# Tuning a nanobody against a lipoyl-binding domain

The target was a lipoyl-binding domain-containing protein from Leptospiraceae.

Target sequence: MKPKSGIFELITPDLGDTDKIELVHWNSKLGDSVSPGQEILELVTDKACFPMESPVKGKLTQIIKEKGSIVRKGDVLGILELFESE

Starting nanobody, numbered sequentially rather than by an antibody scheme: QVQLQESGGGLVQAGGSLKLSCTASGLTISYYNLGWFRQIARKKREFVASISYNGGTINYLDSVKGRFIISRDDAKNTLYLQMNSLKPEDTAVYYCAAIWGLRDLTTSFGYAYWGQGTQVTVSS

All structures and binding outcomes here were computed, and none was measured.

## 1. D104->N

The nanobody's D104, in CDR3, had no lasting contact with the target. Changing it to asparagine was predicted to strengthen binding, and this mutant became the incumbent.

N104 made no stable contact either, although the nanobody's Y53 now rested against target P55. Shedding a negative charge may have helped near an acidic target surface, but charge need not be the whole explanation.

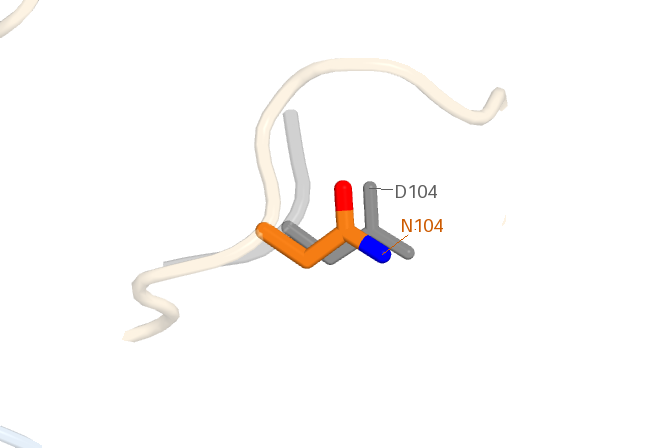
D104->N, with the old side chain gray and the new one orange; target residues, blue in these close-ups, are too distant to appear here. Throughout, dashed lines are the polar contacts of just the one model drawn; only those that persist from model to model count as bonds in the text.

## 2. Y31->K

Y31 in CDR1 lay against a hydrophobic patch formed by the target's F8, P55, V56 and L82. With lysine there, predicted affinity fell, and the incumbent stayed.

The mutant had no reliable docked position. A charged group is costly to bury among nonpolar side chains, which probably counted against lysine.

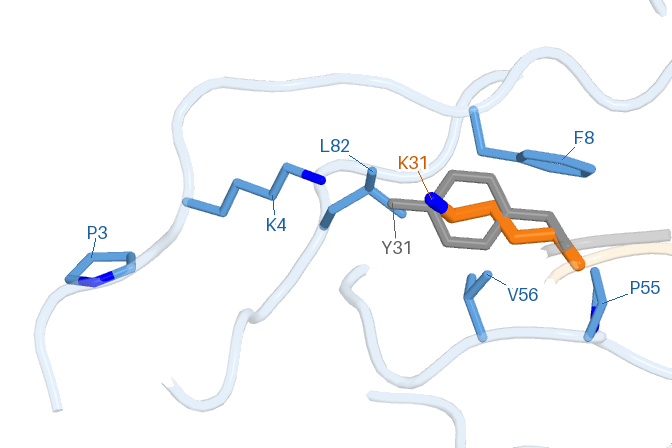
Y31->K beside target F8, P55, V56 and L82.

## 3. N104->S

Serine replaced CDR3's N104, which had no persistent contact with the target. The mutant underperformed the incumbent in silico and was dropped.

Its placement on the target was uncertain, leaving no contacts to explain the result. Serine is also neutral, so removing the original charge was apparently not enough.

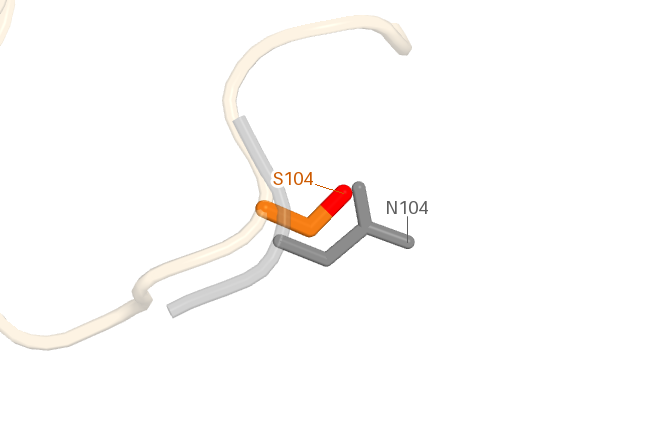
N104->S, with no target residue near enough to draw.

## 4. Y53->L

In CDR2, Y53 leaned on target P36 and P55 and hydrogen-bonded to the backbone of target G37. Leucine left predicted affinity about level, so tyrosine was retained.

L53 only grazed P55, while the nanobody's Y113 picked up packing against target I11. Either the tyrosine's contacts were worth little, or the new one offset their loss.

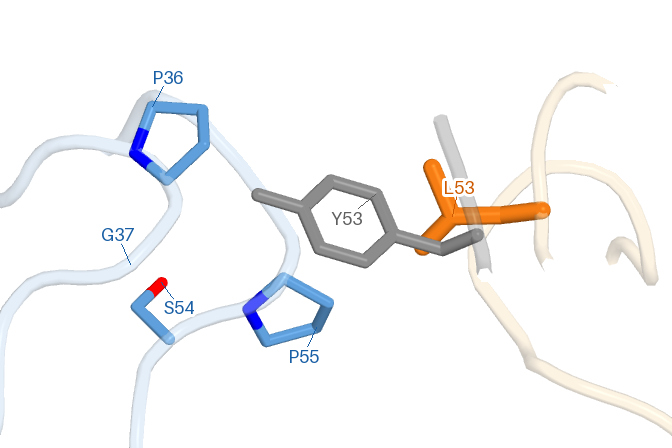
Y53->L near target P36, G37, S54 and P55.

## 5. A112->L

A112 in CDR3 just brushed target P13. Predicted affinity rose sharply with leucine, making this the new incumbent.

L112 reached target I11, and the nanobody's W100 gained contact with target E53. The longer hydrophobic side chain likely covered nonpolar surface that alanine's methyl group had left exposed.

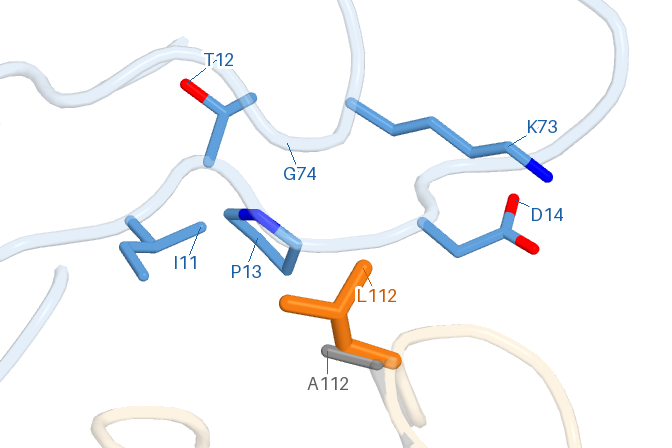
A112->L beside target I11, T12, P13 and D14.

## 6. L102->A

CDR3's L102, which sat against target F50 and M52, was trimmed to alanine. This was predicted to weaken binding greatly, and leucine stayed.

A102 left F50 and scarcely reached M52. The nanobody's I99 also lost contact with target P13, as did its W100 with target E53. Leucine's bulk seemed both to cover a hydrophobic patch and to support the surrounding loop.

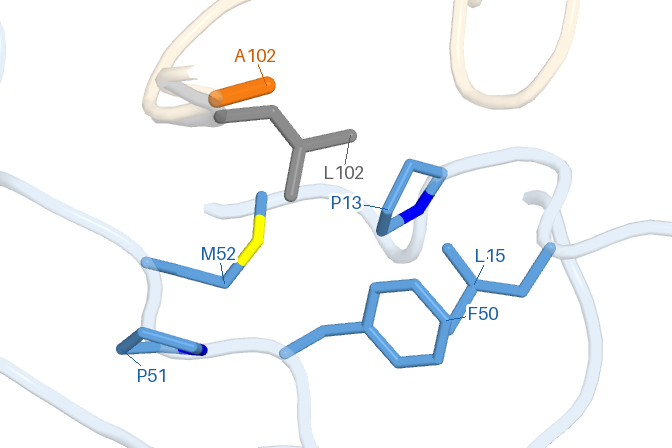
L102->A with target P13, L15, F50, P51 and M52.

## 7. W100->D

W100 in CDR3 nestled among the target's F8, L10, I11, I40, M52, E53 and P55, and hydrogen-bonded to the I11 backbone. The aspartate mutant underperformed the incumbent by a wide margin in silico and was discarded.

No dependable pose emerged. Exchanging a broad indole ring for a small carboxylate would be expected to empty this mostly hydrophobic site and put a charge in it.

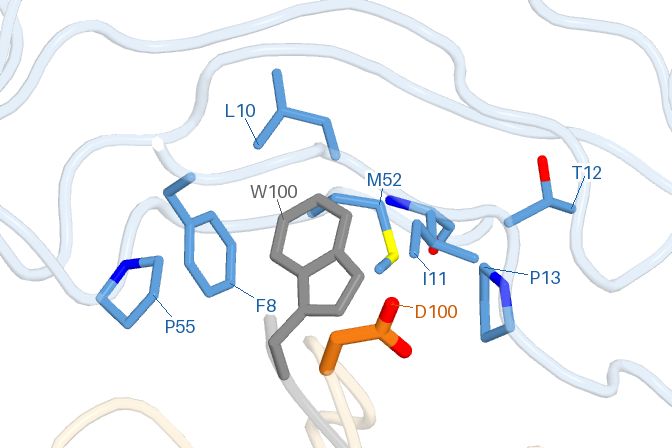
W100->D laid onto the earlier design's pose, among target F8, L10, I11, M52 and P55.

## 8. G110->L

G110 in CDR3 formed a backbone-to-backbone hydrogen bond with target D14. Predicted affinity fell steeply with leucine, and glycine was kept.

L110 touched target L15, but the hydrogen bond disappeared, and the nanobody's W100 slipped away from target I40, E53 and P55. Glycine permits close approaches and unusual backbone angles, so a bulky side chain probably displaced the loop.

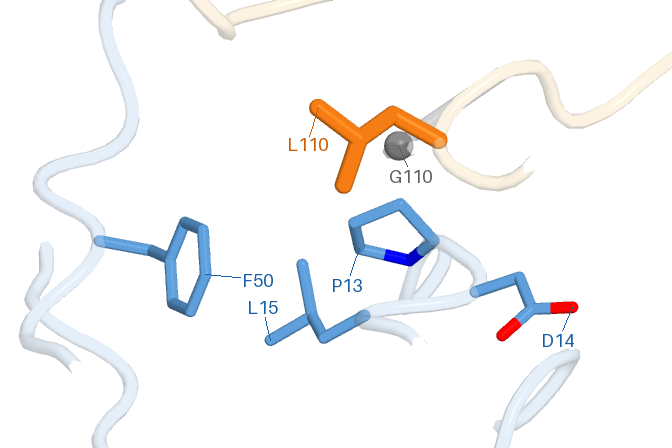
G110->L beside target P13, D14, L15 and F50.

## 9. Y32->K

CDR1's Y32 touched only F8 on the target. Substituting lysine was predicted to weaken binding substantially, leaving the incumbent in place.

The complex could not be modelled with confidence. The aromatic ring may have mattered more than its modest footprint suggested, by covering F8 or bracing the nanobody's own loops.

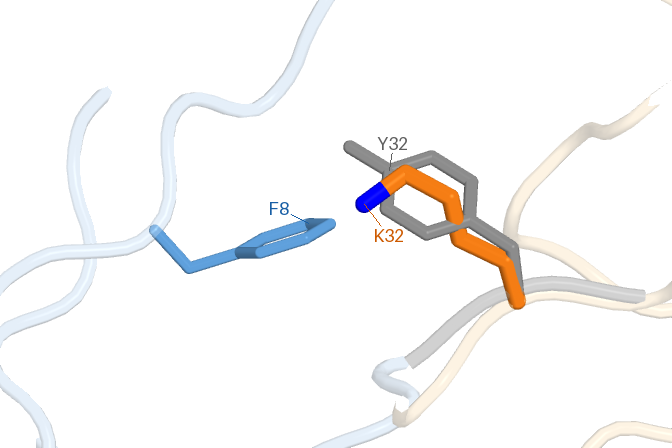
Y32->K laid onto the earlier design's pose, next to target F8.

## 10. G110->H

Histidine was next in place of G110, the backbone partner of target D14. In silico, the mutant heavily underperformed the incumbent and was set aside.

H110 hydrogen-bonded to the D14 backbone and met target L15 and F50, while the nanobody's W100 lost target E53. The added contacts did not pay off, which suggested again that the loop needed glycine's small size or flexibility.

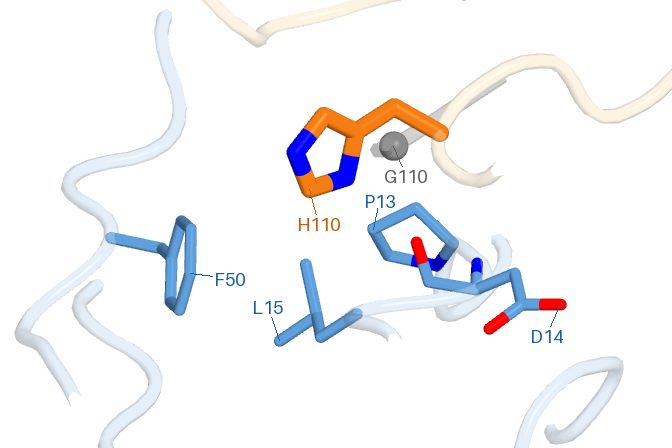
G110->H near target P13, D14, L15 and F50.

## 11. Y32->A

This mutation cut Y32, the CDR1 ring resting on target F8, down to a methyl group. Predicted affinity fell a long way, so tyrosine remained.

As with lysine, the docked position was unclear. Alanine carries no charge, making loss of the tyrosine side chain the likelier cause in both mutants.

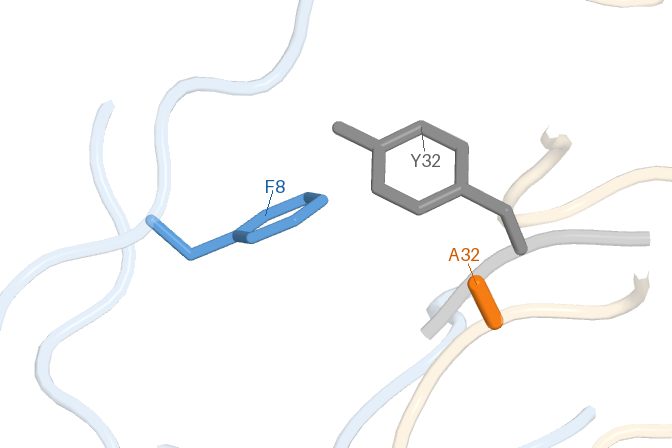
Y32->A next to target F8.

## 12. F109->I

F109 in CDR3 covered the target's L15, G16 and F50. The isoleucine mutant outperformed the incumbent in silico and took its place.

I109 held on to L15 and F50 but gave up G16. A compact, branched hydrophobe may have fitted more comfortably than a ring, though the contacts alone did not explain the gain.

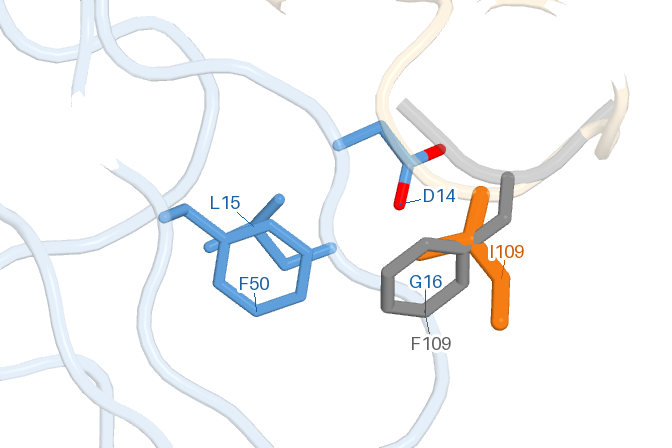
F109->I beside target D14, L15, G16 and F50.

## 13. L112->I

L112, by now lying against both I11 and P13 of the target, was exchanged for its isomer isoleucine. Predicted affinity fell markedly, and the mutation was not kept.

I112 retained only P13. The nanobody's Y53 lost target P55 and its hydrogen bond to target G37, and its I99 came off P13. Isoleucine branches closer to the backbone, which probably denied it leucine's reach toward I11.

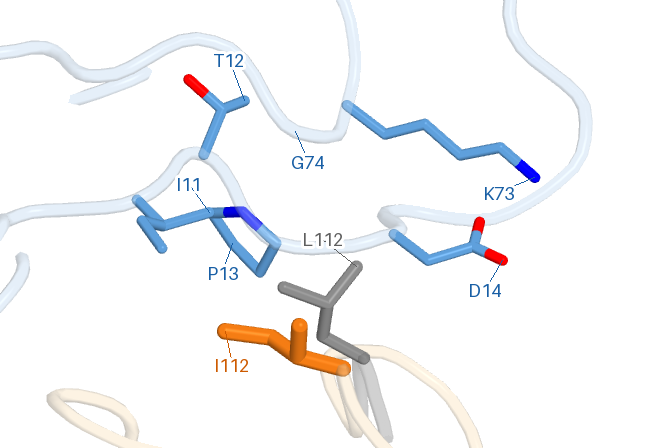
L112->I near target I11, T12, P13 and D14.

## 14. I109->K

Lysine replaced I109, which rested on target L15 and F50. The change was predicted to weaken binding, so isoleucine stayed.

K109 still touched both residues, presumably through its hydrocarbon stem. Its charged tip was probably a poorer match for this oily surface than either isoleucine or phenylalanine would be.

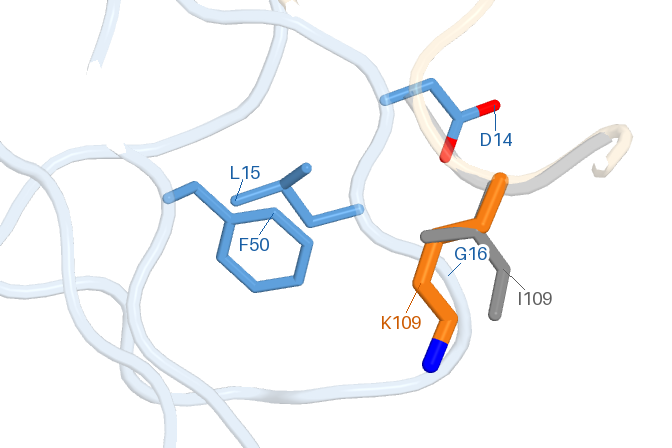
I109->K with target D14, L15, G16 and F50.

## 15. Y113->I

Y113 in CDR3 made only glancing contact with target I11. With isoleucine there, the mutant badly underperformed in silico, and the incumbent held.

I113 had no consistent target contact. The nanobody's Y53 lost its hold on target G37 and P55, and its I99 lost target P13. These distant effects suggested that the tyrosine helped shape CDR3 and orient the nanobody.

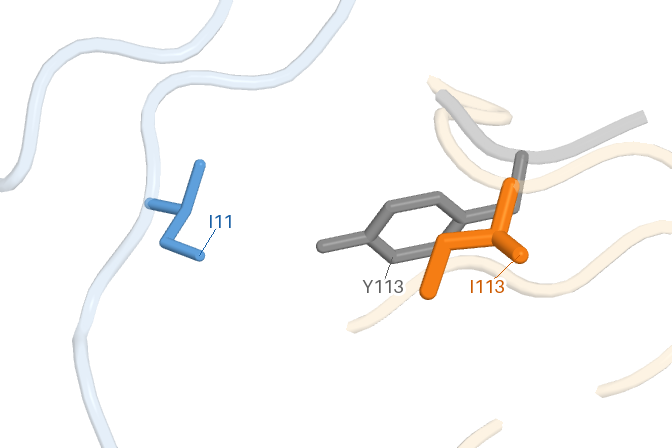
Y113->I next to target I11.

## 16. Y31->A

Alanine replaced Y31, the CDR1 residue spanning target F8, P55, V56 and L82. Predicted affinity was essentially unchanged, and the incumbent kept its tyrosine.

A31 still contacted F8 and P55, while V56 and L82 appeared dispensable. The earlier lysine result therefore more likely reflected its charge than the missing ring.

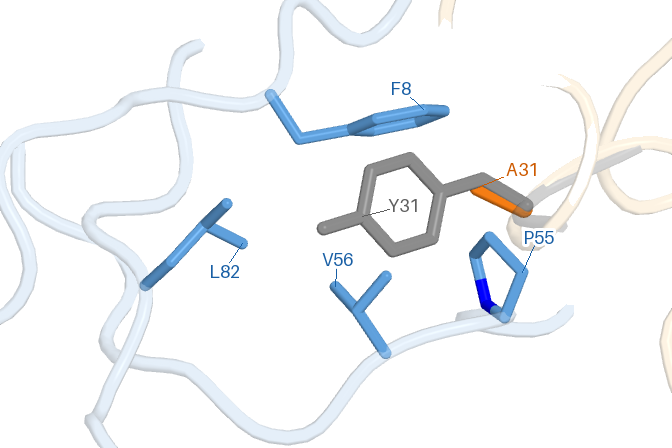
Y31->A beside target F8, P55, V56 and L82.

## 17. Y31->F

This mutation removed just the hydroxyl from Y31, the ring lying across target F8, P55, V56 and L82. The mutant roughly matched the incumbent in silico and did not replace it.

F31 preserved all of that packing. The hydroxyl seemed to add little, consistent with a position that accepted uncharged side chains of very different sizes.

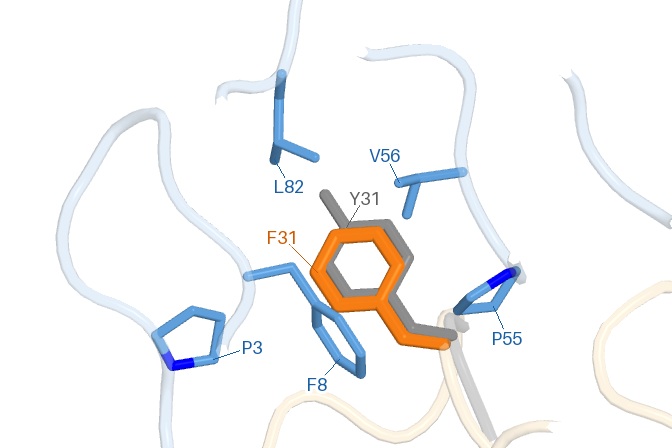
Y31->F near target P3, F8, P55, V56 and L82.

## 18. L102->V

L102, seated on target F50 and M52, was shortened to valine. Predicted affinity fell, and leucine was retained.

V102 kept M52 but no longer reached F50. The nanobody's I99 lost target P13, and its W100 lost target I40 and E53. Valine cost less than alanine had, suggesting that this site rewarded enough hydrophobic length to bridge F50 and M52.

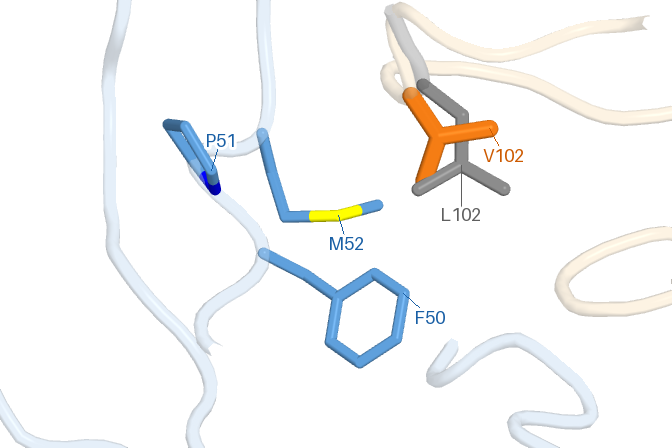
L102->V beside target F50, P51 and M52.

## 19. N104->S

Serine was tried again at N104, still without a steady target partner, now in the incumbent carrying L112 and I109. It was predicted to weaken binding here too, so asparagine stayed.

S104 formed no lasting contact itself, but the nanobody's Y53 lost its hydrogen bond to target G37, and its I99 and W100 lost target P13 and E53, respectively. Asparagine may have worked indirectly, by steadying the conformation of CDR3.

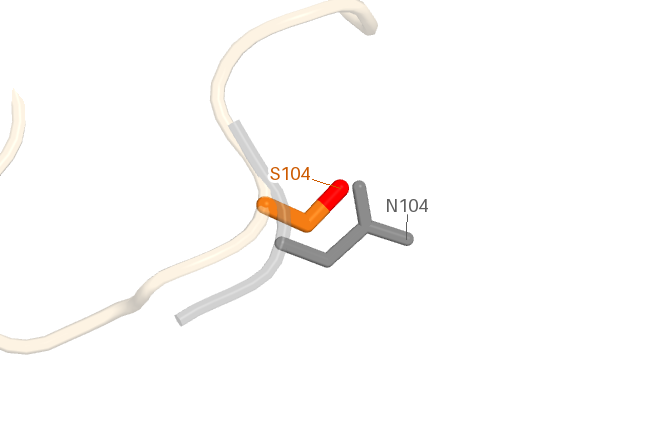
N104->S in the later incumbent, with no target residue close enough to show.

## The best design

The best design carried D104->N/F109->I/A112->L, all in CDR3. It far outperformed the starting nanobody in silico, and its interface was modelled with confidence.

Final sequence: QVQLQESGGGLVQAGGSLKLSCTASGLTISYYNLGWFRQIARKKREFVASISYNGGTINYLDSVKGRFIISRDDAKNTLYLQMNSLKPEDTAVYYCAAIWGLRNLTTSIGYLYWGQGTQVTVSS

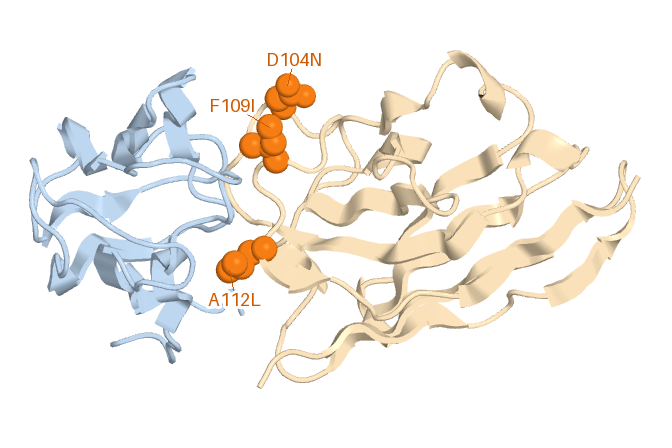
The final complex, with the target pale blue, the nanobody pale orange and the side chains changed from the start as orange spheres.

## What this target wants

The predictions favored a CDR3 that fitted hydrophobic side chains closely to the target's nonpolar patches. The nanobody's W100 filled the site around target F8, L10, I11, I40, M52 and P55. Its L102 bridged target F50 and M52, L112 covered target I11 and P13, and I109 rested on target L15 and F50. In CDR1, Y32 appeared to need its ring against target F8.

Polar contacts accompanied that packing. Nanobody G110 and G101 hydrogen-bonded to the backbones of target D14 and E53, and nanobody R103 formed salt bridges with target E39 and E53, although G101 and R103 were never mutated. The predictions also preferred N104 and Y113 in the nanobody despite little direct contact, perhaps for loop shape.

Nanobody positions 31 and 53 were more forgiving, accepting alanine or phenylalanine at the former and leucine at the latter. The changes the predictions disfavored were charged residues facing hydrophobic patches (31, 32, 100 and 109), shorter side chains at 102, alanine at 32, isoleucine in place of L112 or Y113, and added bulk at G110.